Design review of a minibinder against a cyanobacterial peptidase A2 domain-containing protein

The binder covered a mixed surface on its target, a peptidase A2 domain-containing protein from Cyanobacteriota. Strands, short helical segments and loops met there, placing acidic and basic side chains beside nonpolar ones.

Target sequence: MSVILVRKEFVGDATFDRLKLWVIPVTTKFEERSHTFNFLVDTGSQRTVIDTVVSKIIDLKVGRESVEGVGVTGKERYFSAKLNLEIGPISFLDQNVLVAISLPGIYSRYQIDGILGADVLQSLYLKIDYPKKLLEIERLTTYY

Starting binder, 63 residues: MDFDDFDEEIDAERIEELKEQLKKTHPGEESKHLFRILKALREADNPYVRRRLFRYLKRQLNQ

Folding the sequences together gives this model.
Amino acid sequence: MSVILVRKEFVGDATFDRLKLWVIPVTTKFEERSHTFNFLVDTGSQRTVIDTVVSKIIDLKVGRESVEGVGVTGKERYFSAKLNLEIGPISFLDQNVLVAISLPGIYSRYQIDGILGADVLQSLYLKIDYPKKLLEIERLTTYY
Amino acid sequence: MDFDDFDEEIDAERIEELKEQLKKTHPGEESKHLFRILKALREADNPYVRRRLFRYLKRQLNQ
Repeated sequence: MSVILVRKEFVGDATFDRLKLWVIPVTTKFEERSHTFNFLVDTGSQRTVIDTVVSKIIDLKVGRESVEGVGVTGKERYFSAKLNLEIGPISFLDQNVLVAISLPGIYSRYQIDGILGADVLQSLYLKIDYPKKLLEIERLTTYY
Repeated sequence: MDFDDFDEEIDAERIEELKEQLKKTHPGEESKHLFRILKALREADNPYVRRRLFRYLKRQLNQ
């Protein structure tokens, strides 16, 4: 059985020291364009969400119809898109995401441009250690 | 500085200054995606999106 591990230490991480948020680099890919952005690991979000700025930076194809979702400030309007996500060696191909016009101001202030929600996180093992400031993410590659 | 001053100051001249600065720090082929983002900035109507794209490009100057 193989286990893919993403391991990040947050000792000296300014965002973690201030906000106690688990922010990790996630590479977004659409066609030949690729950029790495900071994503909040958010077990309290049902959906993975990217800021519109991400869609502009990678020239992402965004759906024309808005959808309604529940955000921090209540009901909000989102657009939808598909893109590839990479978290270390872990890949999510053609992942459906929501595109928010803006994320909460505190997130953009700390350069958090995306939120990893349950739609992505449900296939992962998360190991969160606040005293050690350590986040580990695993995905079983094969079992039988 | 304050929110009031900055929305009106992302004009064509500031964008051209940013473009020239990006050419110096990211010469050649690696600047192509930055210029595509500059085009997106010029075309954006939403002040939030304009501010985010401008700030993103400014940060690239320090890489």

At the start, the binder's second helix lay against target Arg33, Lys56, Ile57 and Asp59. Its third helix reached target His35, Asp51, Val53 and several residues between Ser102 and Asp113. All structures, and the direction of every change in binding, were computed and never checked by experiment. Each design was built on the current lead and compared with it.

1. F6W and H33D were made together. Binder Phe6, in a loop, had no lasting contact with the target, and His33, in the second helix, only grazed target His35. With these mutations, binding would probably be greatly improved. Trp6 rested against target Ser108 and Arg109, while Asp33 hydrogen-bonded to target His35. The larger ring and the new polar bond may each have helped, but their shares could not be separated. This design became the current lead.

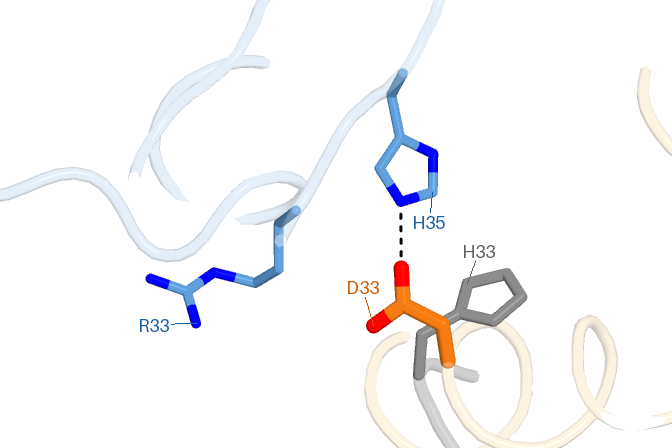
H33D is shown with the old side chain in gray, the new one in orange, and target Arg33 and His35 in blue. Throughout, dashed lines are the polar contacts of just the one model drawn; only those that persist from model to model count as bonds in the text.

2. R52P replaced a third-helix arginine that formed salt bridges with target Asp51 and Asp113, touched Val53, and bonded to the backbone of Ser108 and Ile112. The predicted hold on the target was far looser. Proline kept only the Val53 contact, and binder Tyr48 lost its bonds to target Asp51 and Leu103. Losing the charge probably hurt, and proline may also have distorted the helix.

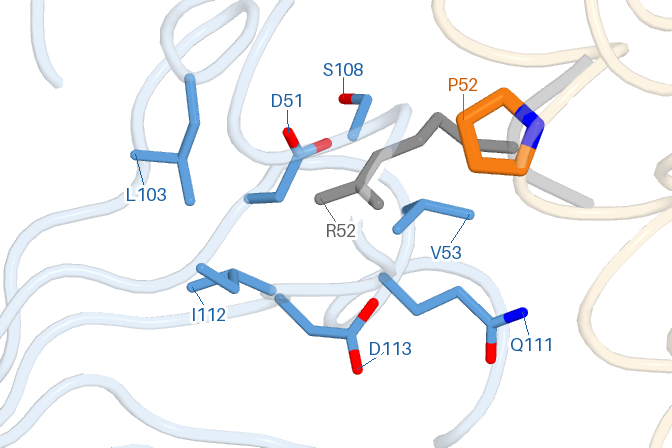
R52P is shown with target Asp51, Val53 and Asp113.

3. A40M lengthened a second-helix alanine that had no regular partner on the target. The prediction was favorable. Met40 lay against target Lys56, while target Arg33 gained a salt bridge with binder Asp33 and contact with binder Arg36. The flexible methionine probably filled a gap beside the lysine's hydrocarbon stem. This design became the current lead.

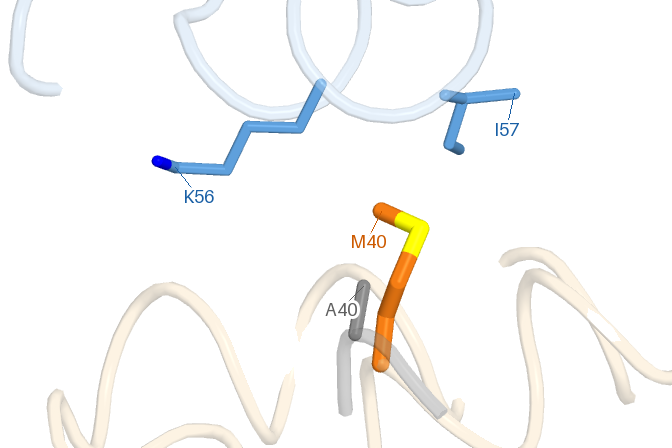
A40M is shown with target Lys56 and Ile57.

4. M1V and V49I changed binder Met1, which made no lasting contact, and Val49, which touched target Lys56 from the third helix. Binding would probably be about the same with this pair. Val1 reached target Gln111 and Ile49 stayed against Lys56, apparently adding little. Neither was kept.

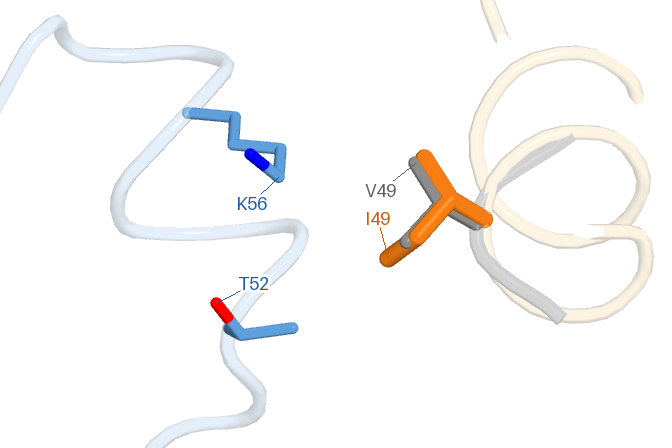
V49I is shown with target Thr52 and Lys56.

5. H26F and R55Q altered binder His26, a loop residue without a stable target contact, and third-helix Arg55, which brushed target Gln111. The modelled hold was neither tighter nor looser. Phe26 found no partner. Gln55 met target Gln111 and bonded to the Ser108 backbone, but binder Arg59 stopped resting against Gln111. Gains and losses may have cancelled, and the current lead stood.

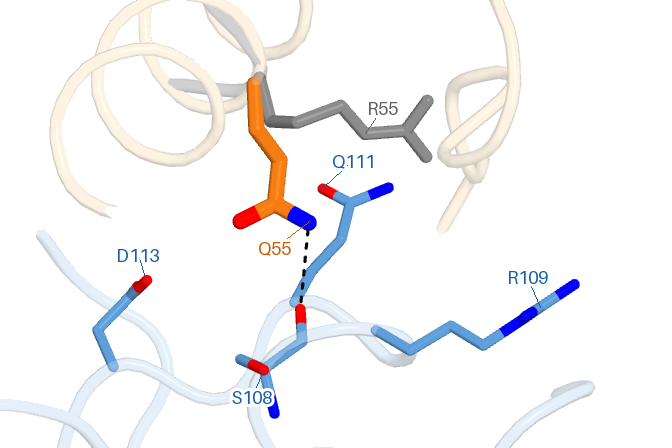
R55Q is shown with target Ser108, Arg109, Gln111 and Asp113.

6. V49I alone enlarged the binder valine beside target Lys56. The computed effect was negligible. Isoleucine touched the same lysine and nothing new, suggesting that the extra carbon had room but no use. It was not kept.

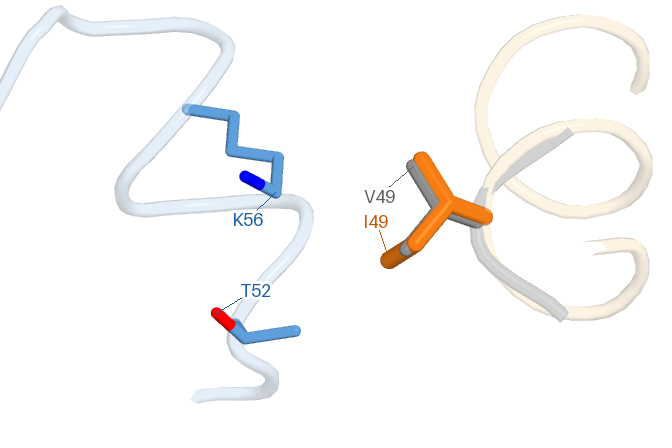
V49I is shown beside target Thr52 and Lys56.

7. R52K exchanged the binder arginine that bridged target Asp51 and Asp113 for lysine. The swap would probably leave binding much as it was. Lysine preserved the salt bridges, the contact with target Val53 and the bond to the Ile112 backbone. A positive charge on a long side chain therefore seemed sufficient here. The current lead retained arginine.

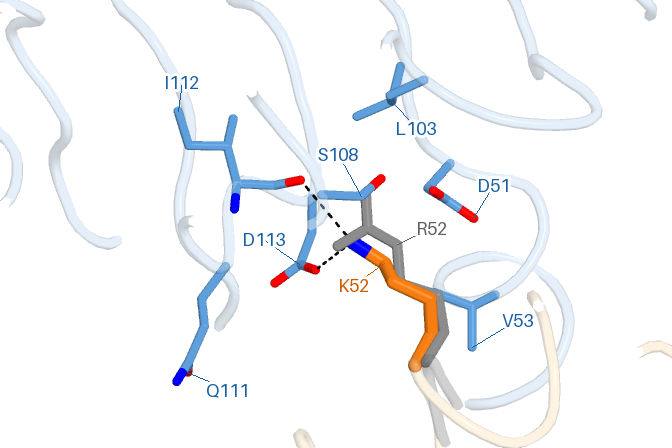
R52K is shown with target Asp51, Val53, Ile112 and Asp113.

8. R36F replaced a second-helix arginine that lay against target Arg33, despite their like charges, and hydrogen-bonded to the backbone of target Ile57. The predicted hold was looser. Phe36 still touched Arg33 but could not make the backbone bond, which was probably worth more than any relief from charge repulsion.

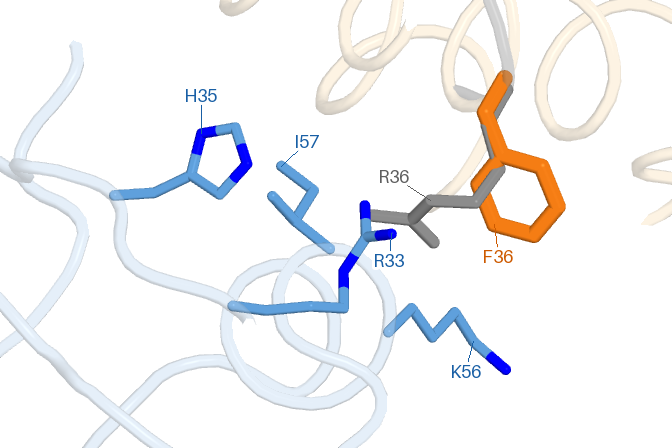
R36F is shown with target Arg33, His35, Lys56 and Ile57.

9. F3L and Y48F came together. Binder Phe3 leaned on target Tyr110 from a loop, while third-helix Tyr48 hydrogen-bonded to target Asp51 and the Leu103 backbone and touched Ser102 and Ser108. The pair was predicted to be strongly unfavorable. Leu3 still met Tyr110, but Phe48 had no stable contact, and binder Val49 left target Lys56. The hydroxyl had probably anchored the tyrosine ring, although a cost from F3L could not be excluded.

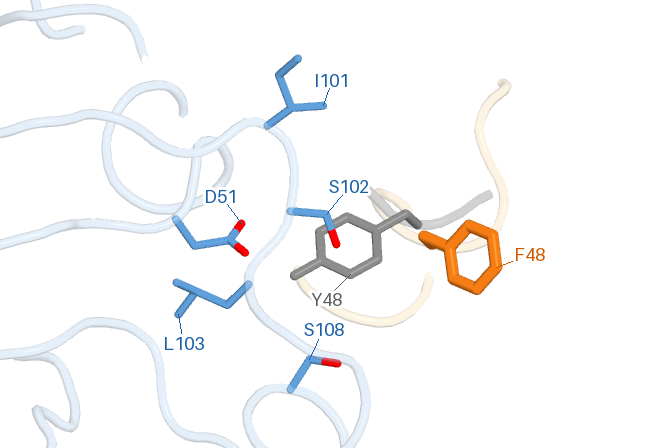
Y48F is shown with target Asp51, Ser102, Leu103 and Ser108.

10. Y56F removed the hydroxyl from a third-helix tyrosine that hydrogen-bonded to target His35 and sat against His35, Phe37 and Ile57. Binding would probably be essentially untouched. Phe56 lost the bond but kept the same neighbours, so the ring appeared to do the work at this position. The current lead was unchanged.

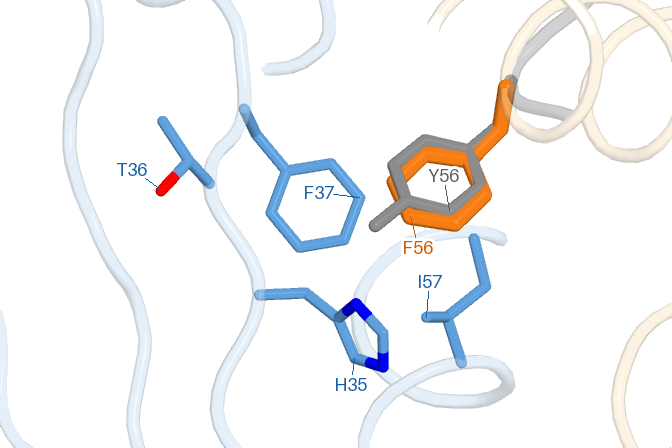
Y56F is shown with target His35, Phe37 and Ile57.

11. F3Y added a hydroxyl to the binder ring lying against target Tyr110. The expected hold was about the same. Tyr3 kept that contact and formed no new hydrogen bond to the target, perhaps because its hydroxyl faced solvent. It was not adopted.

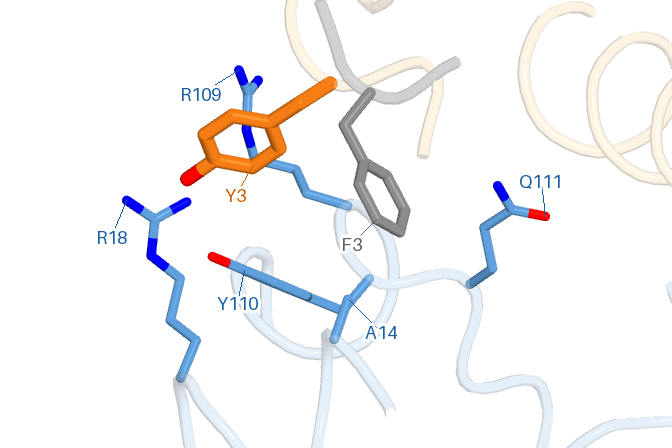
F3Y is shown with target Ala14, Arg109 and Tyr110.

12. R36Y and R52K changed binder Arg36, bonded to the backbone of target Ile57, and binder Arg52, paired with target Asp51 and Asp113. The prediction was unfavorable. Lys52 maintained the salt bridges, whereas Tyr36 touched target Arg33 without making the backbone bond. Because R52K alone had been neutral, R36Y was the likelier cause, in agreement with R36F.

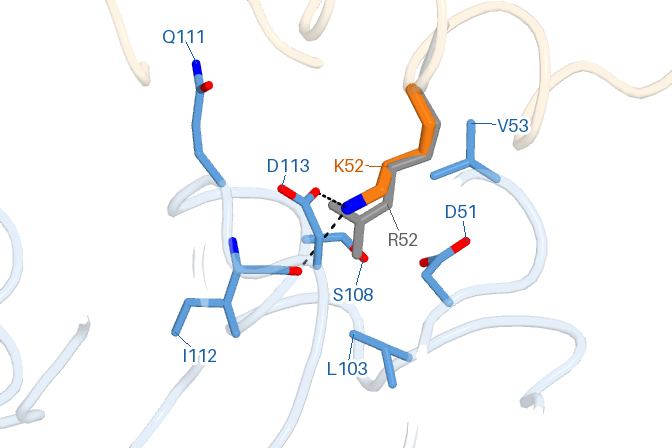
R52K is shown among target Asp51, Val53, Ser108 and Asp113.

13. R52I put a branched, nonpolar side chain in place of the binder arginine between target Asp51 and Asp113. With this mutation, binding would probably be compromised. Ile52 touched only target Val53, and binder Val49 lost contact with target Lys56. Isoleucine fits a helix far better than proline does, so this result pointed more directly to a need for the positive charge.

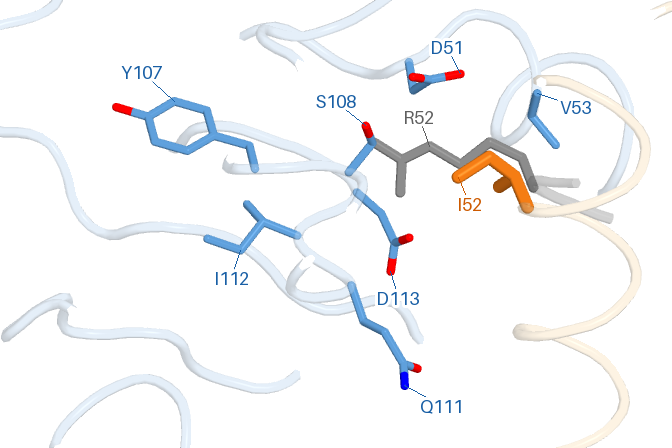
R52I is shown with target Asp51, Val53 and Asp113.

14. W6H and R59K altered binder Trp6, which covered target Ser108 and Arg109, and third-helix Arg59, which hydrogen-bonded to target Gln111 and formed a salt bridge with Asp113. The computed hold was much looser. His6 made no lasting contact, and Lys59 merely skimmed target Thr36 and Asn38. The smaller ring may have lacked reach, and lysine may have lacked arginine's broad bonding geometry. Either mutation, or both, could have caused the loss.

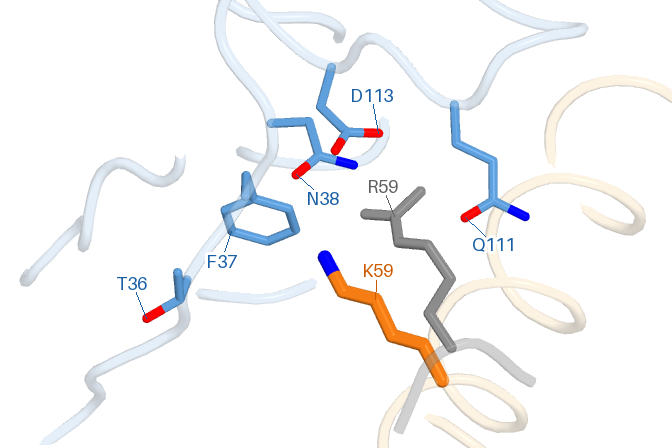
R59K is shown with target Thr36, Asn38, Gln111 and Asp113.

15. E30R and Y56F reversed the charge of binder Glu30, a second-helix residue with no regular target partner, and trimmed binder Tyr56, which bonded to target His35. No appreciable effect was predicted. Arg30 did not engage the target, and Phe56 again nestled against target His35, Phe37 and Ile57, supporting the view that the hydroxyl was dispensable. Neither was kept.

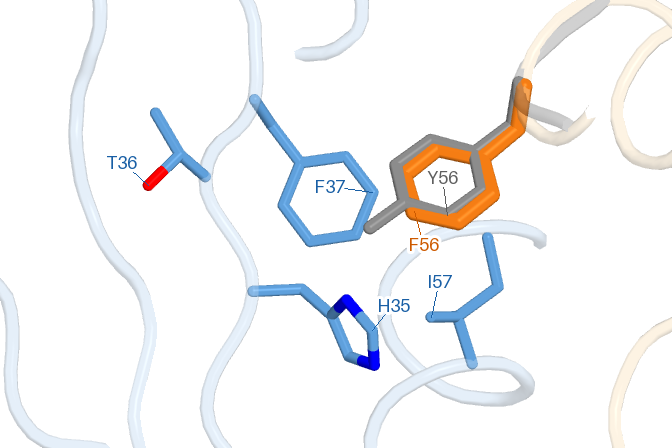
Y56F is shown beside target His35, Thr36, Phe37 and Ile57.

16. R50K changed a third-helix arginine that had no persistent contact with the target. Binding would probably be unaffected. Lys50 made none either, and a swap that preserved charge outside the interface presumably had little to disturb. The current lead stood.

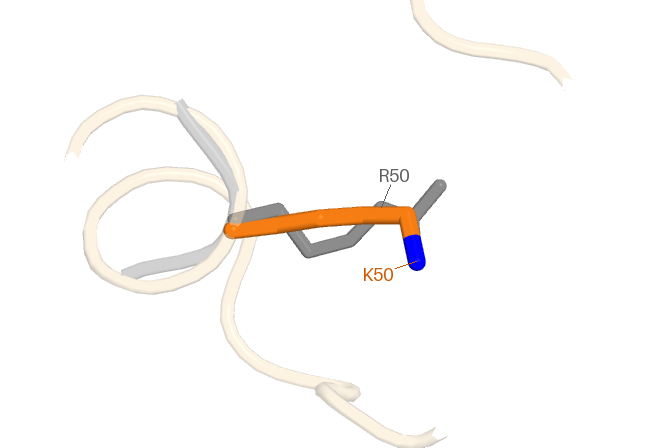
R50K is shown with no target residue near enough to draw.

17. D33W replaced the binder aspartate that formed a salt bridge with target Arg33 and a hydrogen bond with His35. The modelled hold was looser. Trp33 lay against His35 but made neither polar interaction. Binder Arg36 also parted from target Arg33, and binder Tyr56 no longer pressed against His35. The bulky, neutral ring probably both removed a useful charge pair and unsettled its neighbours.

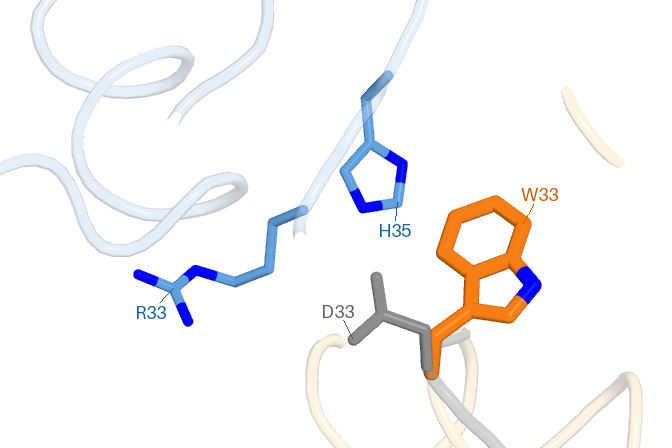
D33W is shown with target Arg33 and His35.

18. M40Y put an aromatic ring where binder Met40 rested on target Lys56. The prediction was strongly unfavorable. Tyr40 kept that contact and added a hydrogen bond to target Asp59, but target Arg33 lost its salt bridge with binder Asp33 and its packing with binder Arg36. Those interactions had arrived with A40M, so the rigid ring may have shifted the second helix out of the position that methionine allowed.

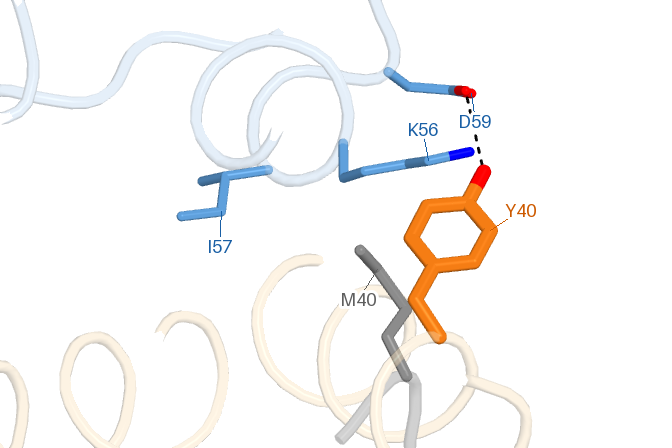
M40Y is shown with target Lys56, Ile57 and Asp59.

The best overall was design 3, carrying F6W, H33D and A40M. It was predicted to bind far better than the starting binder, and its interface was modelled with confidence.

Final sequence: MDFDDWDEEIDAERIEELKEQLKKTHPGEESKDLFRILKMLREADNPYVRRRLFRYLKRQLNQ

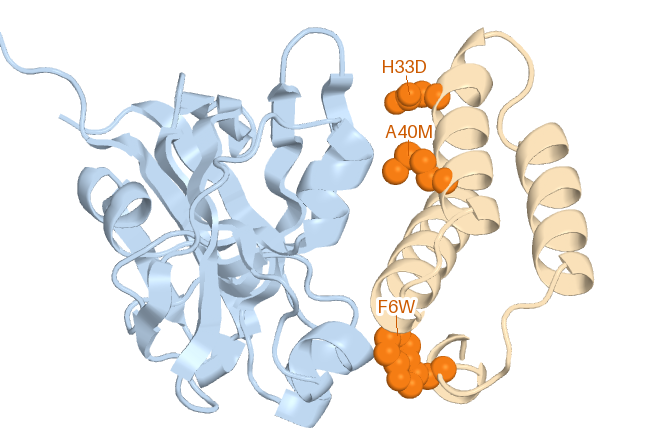
The final complex is shown with the target in pale blue, the binder in pale orange, and the side chains changed by F6W, H33D and A40M as orange spheres.

On the binder's third helix, the predictions favored arginine or lysine at position 52, facing target Asp51 and Asp113. Either tyrosine or phenylalanine served at binder position 56, against target His35, Phe37 and Ile57. The predictions also supported keeping binder Tyr48 for its bonds to target Asp51 and Leu103, binder Arg59 for target Gln111 and Asp113, and the binder's loop Trp6 for target Ser108 and Arg109, although these positions were only ever changed alongside another. On the second helix, they favored aspartate at 33 for target Arg33 and His35, arginine at 36 for the target's Ile57 backbone, and a flexible methionine at 40 against target Lys56.

The predictions argued against proline or isoleucine at binder position 52, tryptophan at 33, aromatic rings at 36 and tyrosine at 40. The mutations tried at binder positions 1, 26, 30, 49, 50 and 55 were tolerated but brought no predicted gain.